# Editing a Minibinder Against YgiN

An asparagine sits amid the helical site considered here on the quinol monooxygenase YgiN, from Pseudomonadota. Its amide can both donate and accept hydrogen bonds, yet its neighbors include greasy leucine and alanine. What should a binder set against such a mixed surface?

Target sequence: MSSSSQSLTAASAQGKKAQALNHGLLVTLDAKAGKQDQVATLLSNALNAAARESGTVTWYAYRITDTKFGIFDTFVDEHSRHAHLQGDIARALEQVGADVLDGAPQIQPISIVAAKI

Starting minibinder, 93 residues: SEEFIEYLKEIFEENVVNPEKAVEFFREFIEKLEKGELSEEEVKFYSFVLFLAMPDREQVEKVGKELREVAKGNPEALKIVEEQIEEFLKRFQ

Predicted starting complex, target first:
């Protein structure tokens, strides 16, 4: 058997990159009237929390209209997506989201068909 | 104080997309917090979102110390600020 250390490191890096684009989430957030700046600031300030998630490969928070926002993110595997849904960003939405959002976030798991980074 | 705002600006420049808007937003928060002009829900929201941007435990501690000083004249707000500091310190164990 060839050296497992070198093979695993190379395979893990290649496999991680390939798998990182298979699992994602589409999230839609509707701000309460007059609370849209609070929602924008919440999402902007969540960047470090997303960056700390080793299993989260890409993370985009974006504005669709004055009061409608979204998050698109991708994960190395289904376990990492699950961990994200229990992470600091999900907790922020749970803890303070009701004060600024009109209804619950709409969360849709997705499979990534093609990607270019 | 303006020194606290400048410190926050440095953090946001590395950690948020639009640091100038973040500074303006939190300058207003800090001013209203000091004057006791925020509801408990607003204090919780803004303090939670402020700490969410902190990159590590050290920044939670430093920003937390300053935020306690800002809130010290309002016992209800101070209690909420203390709860948020404690929560985020646990997250960075």
């Amino acid at each position: 058997m060839s050296s497992s250390s070198q093979s695993l490191t190379a395979a893990s890096a290649q496999g991680k990159k390939a798998q990182a684009l298979n699992h994602g989430l589409l999230v839609t957030l509707d701000a309460k009237a007059g609370k849209q700046d609070q929602v924008a600031t919440l999402l902007s300030n969540a960047l470090n929390a997303a960056a700390r998630e080793s299993g989260t490969v890409t993370w985009y928070a974006y504005r669709i209209t004055d009061t409608k926002f979204g998050i698109f993110d991708t994960f190395v595997d289904e376990h990492s997506r699950h961990a994200h849904l229990q992470g600091d960003i999900a907790r922020a939405l749970e803890q303070v989201g009701a004060d600024v959002l009109d209804g619950a976030p709409q969360i849709q798991p997705i499979s990534i068909v093609a990607a270019k980074i | 104080s303006e020194e606290f705002i400048e410190y926050l600006k440095e953090i946001f420049e590395e950690n948020v997309v639009n640091p100038e808007k973040a500074v303006e937003f939190f300058r207003e928060f800090i001013e209203k917090l000091e004057k006791g002009e925020l509801s408990e829900e607003e204090v919780k929201f803004y303090s939670f979102v402020l700490f969410l941007a902190m990159p590590d435990r050290e920044q939670v501690e430093k920003v937390g110390k300053e935020l306690r000083e800002v809130a010290k004249g309002n016992p209800e707000a101070l209690k909420i600020v203390e709860e948020q500091i404690e929560e985020f310190l646990k997250r960075f164990q």

All structures and binding effects described here come from computation, not experiment.

That asparagine is target N45. At the start, binder helix 3 lies across it with V49, L52 and A53, while helix 2 meets target Q38 and T41, and helix 5 reaches target D88 and R52. Each step edits the binder and is compared with the current lead, the best design so far.

## Step 1: E87→Y

Problem: What does E87→Y do in helix 5?

Solution: Computed binding goes up, and the edit is kept. The glutamate has no steady partner, whereas the tyrosine grazes target D88 and R91. Elsewhere, binder E41 reaches target D99 and binder L52 reaches target D88. Removing a negative charge near that aspartate may help.

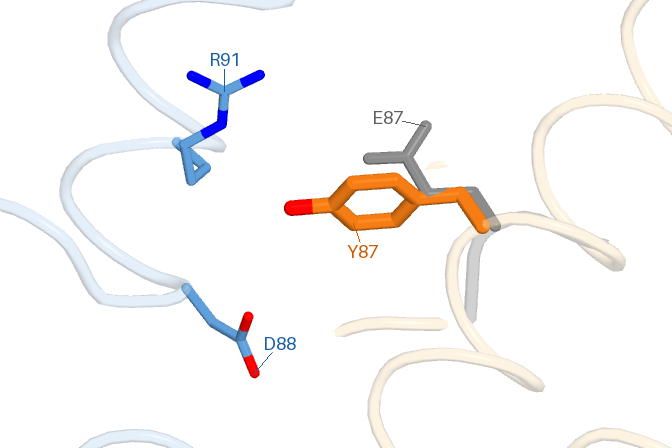
E87→Y beside target D88 and R91, with the old side chain gray, the new one orange and the target blue. The close-ups each come from a single predicted structure, whose polar contacts are dashed; the text counts only contacts that most of the models share.

## Step 2: F12→D + E42→K

Problem: How does the binder take F12→D in helix 1 with E42→K in helix 3?

Solution: Computed binding goes down sharply, with no reliable placement on the target. In the current lead, F12 only brushes target N45 and E42 has no lasting contact. Replacing a ring with a charge could unsettle the fold, but the two edits cannot be separated.

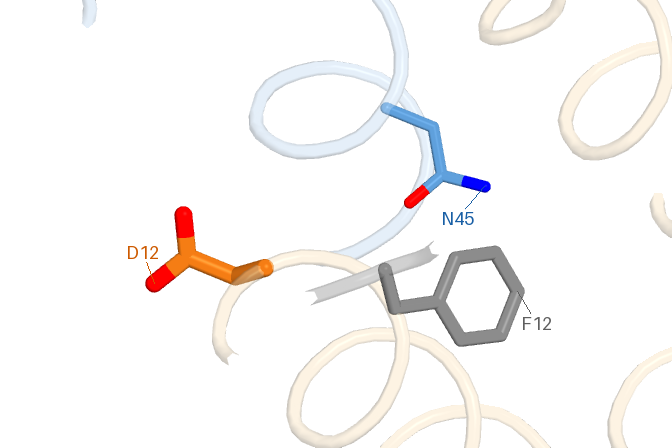
F12→D near target N45, with the variant laid onto the earlier pose.

## Step 3: P55→M

Problem: What follows from P55→M in the loop after helix 3?

Solution: Computed binding goes far down. The proline lightly touches target N48 and R52, and the methionine variant has no dependable pose. Proline restricts the backbone, so this version of the loop may rely on its stiffness.

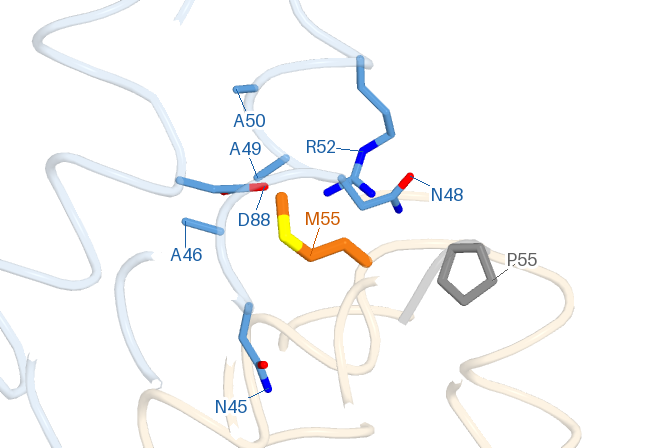
P55→M laid onto the earlier pose, with target residues including N48, A49 and R52.

## Step 4: K44→L

Problem: How does K44→L fare in helix 3?

Solution: It sends computed binding down steeply. The lysine rests against target Q95 and V96 and hydrogen-bonds to Q95. Leucine, shorter and without an amine, only skims both. Binder V17 also loses its backbone hydrogen bond to target S44, and binder E41 leaves target D99. Reach and a polar tip both seem useful here.

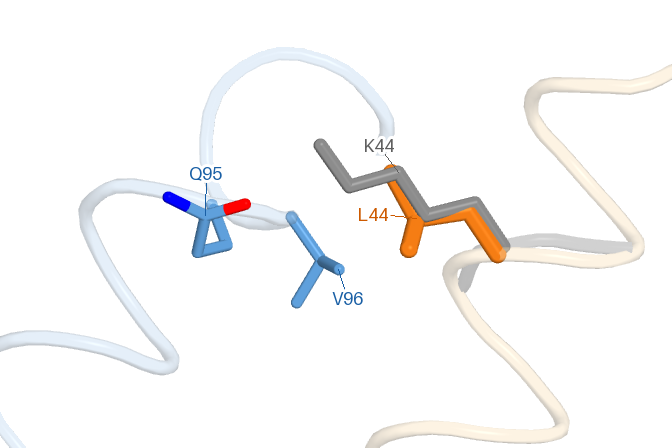
K44→L beside target Q95 and V96.

## Step 5: F48→K + F92→W

Problem: What happens with F48→K in helix 3 and F92→W in helix 5?

Solution: Down goes computed binding, by a wide margin. K48 retains the ring's contacts with target A92, Q95 and V96 and adds a hydrogen bond to Q95, while binder K44 loses its own. W92 meets target R52 as F92 does. Lysine may suit this largely nonpolar patch poorly, though either edit could be responsible.

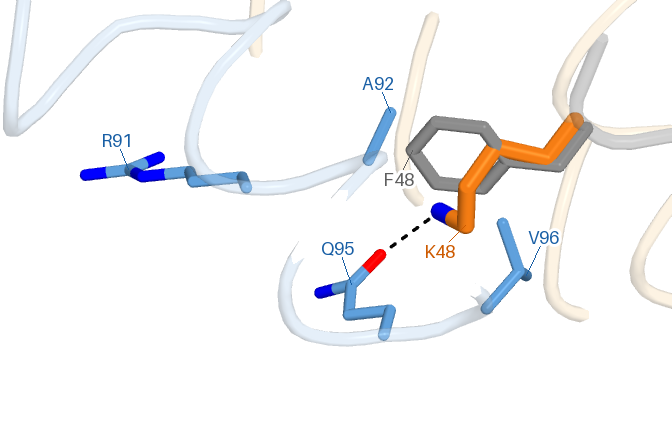
F48→K beside target R91, A92, Q95 and V96.

## Step 6: F29→L

Problem: What comes of F29→L in helix 2?

Solution: Computed binding goes down heavily. Neither side chain steadily touches the target, yet the pose shifts. Binder V16, V17 and F25 lose contacts with target N45, S44 and Q38 respectively, while binder I5, F12 and Y87 find target D37, N45 and Q95. The ring probably supports the binding face from within.

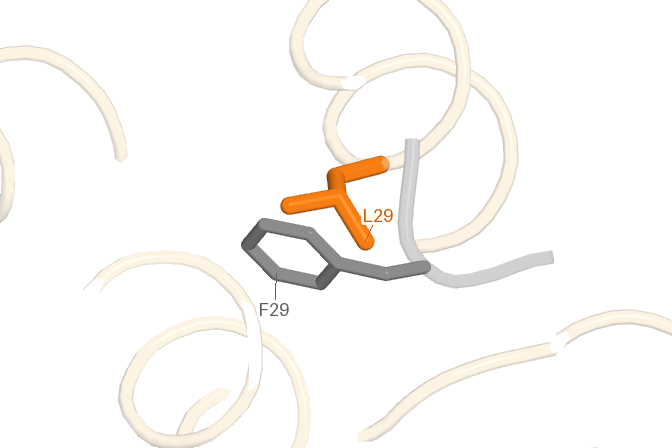
F29→L, with no target residue close enough to draw.

## Step 7: F25→S + V49→N

Problem: Where do F25→S in helix 2 and V49→N in helix 3 take the design?

Solution: They take computed binding far down, leaving no trustworthy pose. In the current lead, F25 covers target Q38 and T41, while V49 meets target T41, L42 and N45, with a backbone hydrogen bond to N45. Both edits remove nonpolar surface around T41, a plausible cost that cannot be assigned to either alone.

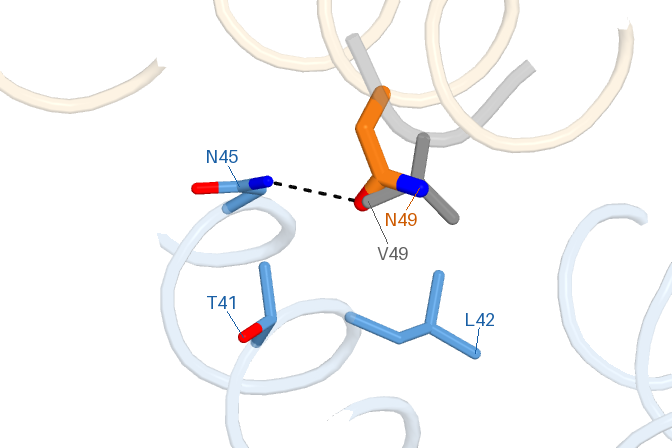
V49→N beside target T41, L42 and N45.

## Step 8: V16→E + E34→K

Problem: What about V16→E in the loop after helix 1, with E34→K in helix 2?

Solution: Computed binding goes down a long way. V16 leans on target N45, but the glutamate finds no stable partner, and neighboring V17 loses its backbone hydrogen bond to target S44. Position 34 has no steady contact either way. The loop is the likelier cause, though it is not tested alone.

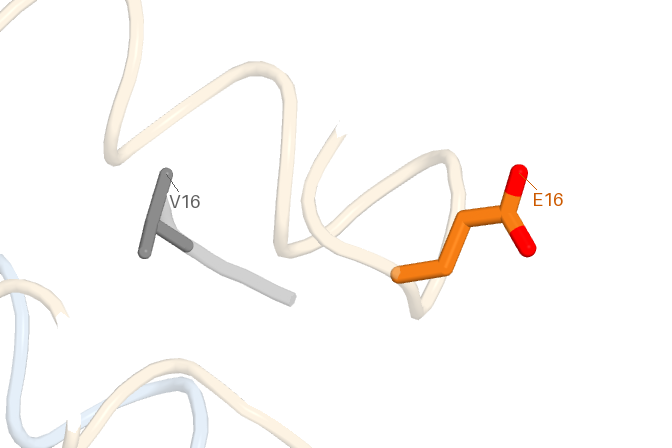
V16→E, with the old binder laid onto the new pose and no target residue near enough to draw.

## Step 9: F45→Y

Problem: What does one added hydroxyl, F45→Y, do in helix 3?

Solution: Computed binding goes down drastically, and the binder's position becomes uncertain. Binder F45 nestles against target Q38, V96 and V100. A hydroxyl among those valines may lack room, or shed water without finding a new partner.

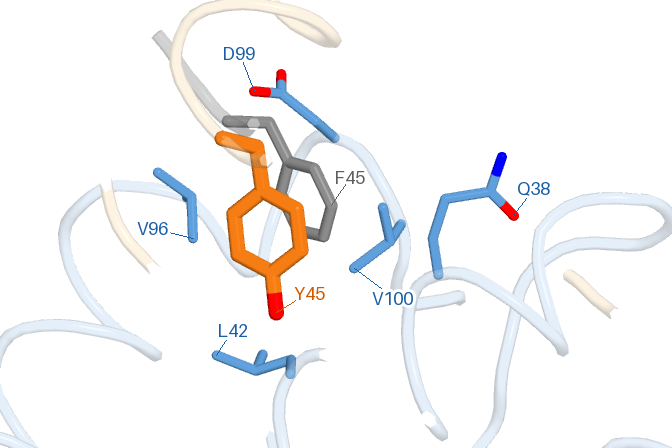
F45→Y laid onto the earlier pose, among target Q38, L42, V96, D99 and V100.

## Step 10: A53→L

Problem: How does A53→L play out at the end of helix 3?

Solution: With leucine, computed binding goes far down and no convincing pose emerges. Alanine's methyl already touches target N45, so three more carbons probably crowd the interface.

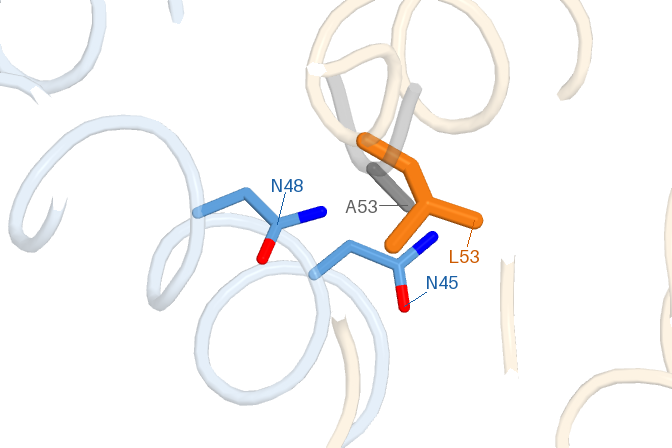
A53→L beside target N45 and N48.

## Step 11: A53→G

Problem: And what does A53→G do at the same position?

Solution: Computed binding goes up, so G53 joins Y87 in the current lead. The contact with target N45 gives way to a backbone hydrogen bond with target N48, although binder V17 loses its bond to target S44. Together with the leucine result, this suggests a tight spot where the backbone benefits from a close approach.

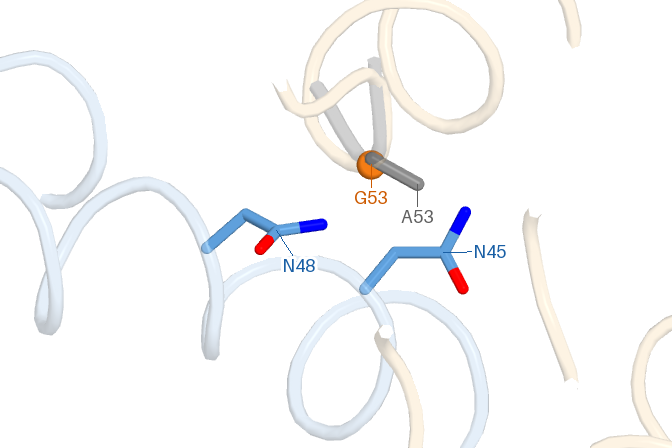
A53→G beside target N45 and N48.

## Step 12: N15→G + F48→D

Problem: What results from N15→G in the first loop and F48→D in helix 3?

Solution: Computed binding goes down severely, and the complex cannot be modelled reliably. In the current lead, N15 touches target N48, and F48 covers target A92, Q95 and V96. A short, charged aspartate seems a poor substitute for that ring, but the loop edit may also contribute.

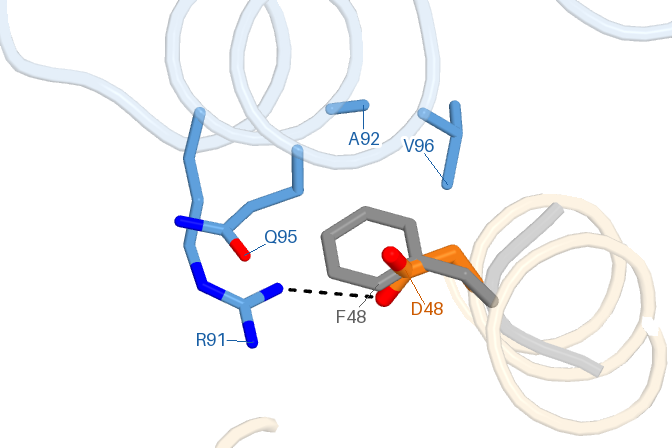
F48→D beside target R91, A92, Q95 and V96.

## Step 13: Y7→F + N15→G

Problem: How does N15→G fare when paired with Y7→F in helix 1?

Solution: Again computed binding goes far down, with no credible pose. Y7 has no steady target contact, while glycine removes the side chain that meets target N48 and may loosen the loop. Two losses cast suspicion on N15→G without isolating it.

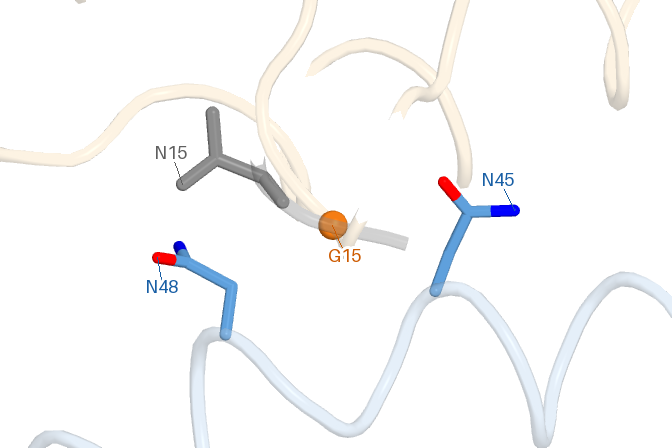
N15→G near target N45 and N48.

## Step 14: L52→Y

Problem: What is the effect of L52→Y in helix 3?

Solution: Computed binding goes down markedly. Tyrosine keeps leucine's contacts with target N45, A46 and D88 and adds A49, I89 and A92, while binder N15 gains a hydrogen bond to target N48. However, binder K44 loses its bond to target Q95 and its contact with V96, and binder F45 leaves target L42. The bulkier ring may lever the helix away.

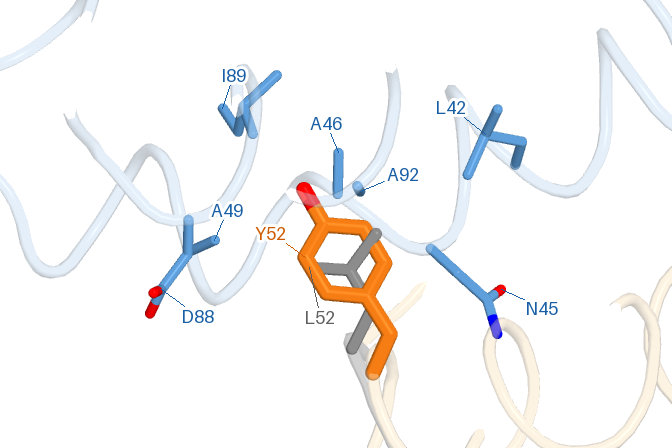
L52→Y among target residues including N45, A46, A49, D88, I89 and A92.

## Step 15: P55→M + F88→Y

Problem: What happens when P55→M returns alongside F88→Y in helix 5?

Solution: Computed binding goes up, and both edits carry forward. M55 settles against target N48 and R52, which proline only brushes, and Y88 reaches target D88, with which F88 has no steady contact.

Elsewhere, binder N15 hydrogen-bonds to target N48, binder L52's backbone bonds to target R52, and binder F12 meets target N45. Binder V16 and F26 lose contact with target N45 and T41, and binder Y46 loses its bond to target Q38. Why the contrast with step 3? Either Y88 or the newer G53 could make methionine acceptable, so neither edit earns sole credit.

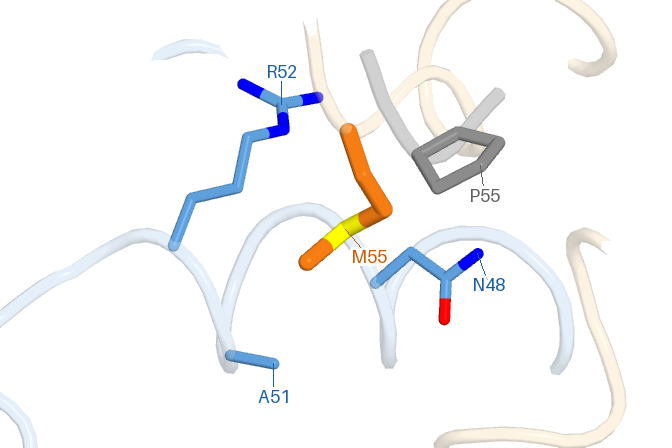
P55→M beside target N48, A51 and R52.

## Step 16: F48→M

Problem: What does F48→M do on its own in helix 3?

Solution: It drives computed binding far down. The ring spans target R91, A92, Q95 and V96, whereas methionine holds only A92. Binder N15 loses its bond to target N48, and binder K44 and L52 lose contact with target Q95 and A92. With lysine and aspartate also in losing designs, a broad, flat side chain appears to matter beyond greasiness alone.

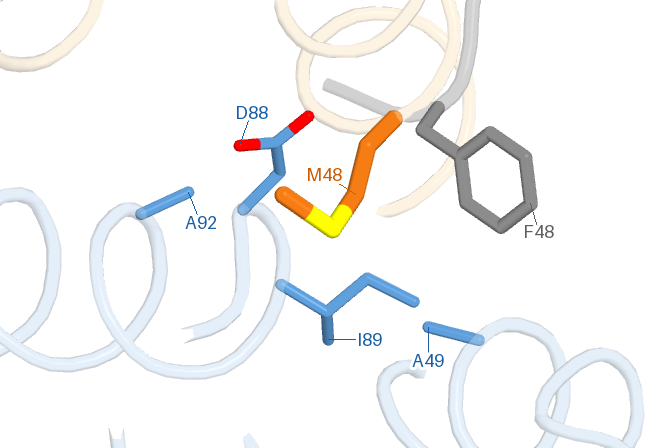
F48→M, with the old binder laid onto the new pose, near target A49, D88, I89 and A92.

## Step 17: V49→T + M54→L

Problem: How do V49→T in helix 3 and M54→L in the following loop turn out?

Solution: Computed binding goes up, and both are kept. T49 preserves valine's contacts with target T41, L42 and N45 and restores a backbone hydrogen bond to N45. L54 keeps methionine's backbone bond to target R52. Binder N15 switches its hydrogen bond from target N48 to the backbone of S44. Unlike asparagine in step 7, threonine retains valine's branched shape, which may explain its fit, though the gain belongs to the pair.

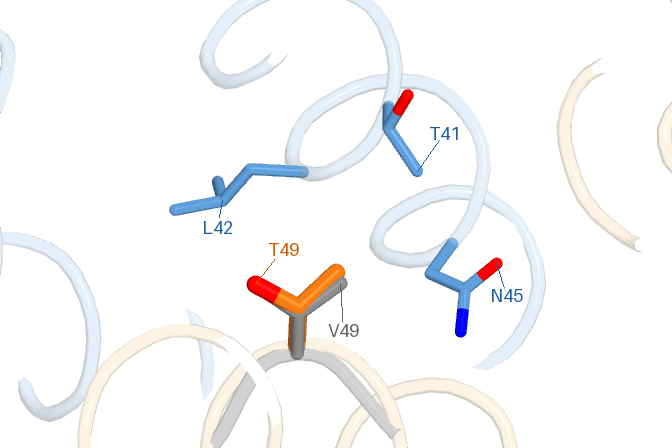
V49→T beside target T41, L42 and N45.

## The final design

The best design carries E87→Y + A53→G + P55→M + F88→Y + V49→T + M54→L. Its computed binding is far above that of the start, and its interface is predicted with confidence.

Final sequence: SEEFIEYLKEIFEENVVNPEKAVEFFREFIEKLEKGELSEEEVKFYSFTLFLGLMDREQVEKVGKELREVAKGNPEALKIVEEQIEYYLKRFQ

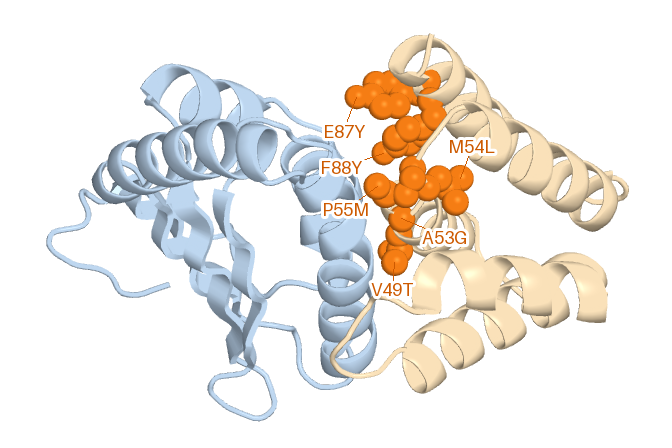
The final complex, with the target pale blue, the binder pale orange and the changed side chains as orange spheres.

## What this target wants

The predictions favor an interface carried by binder helix 3. Phenylalanine suits position 45, against target Q38, L42, V96 and V100, and position 48, across target R91, A92, Q95 and V96. Lysine at 44 supplies hydrogen bonds to target Q95. Around target N45, a small branched residue fits at 49 and leucine at 52, while glycine at 53 lets the backbone bond to target N48.

At the edges, the favored design sets binder F25 and F26 against target T41, N15 against target S44, and K21 in a salt bridge with target D37. Binder Y87, Y88 and R91 surround target D88. Target R52 takes backbone hydrogen bonds from binder positions 52 and 54, with M55 and F92 alongside.

The predictions disfavor added bulk at binder positions 52 and 53, a hydroxyl at 45, leucine at 44, and losing the ring at 48 or at the apparently supporting position 29. They favor M55 only in the setting that includes G53 and Y88.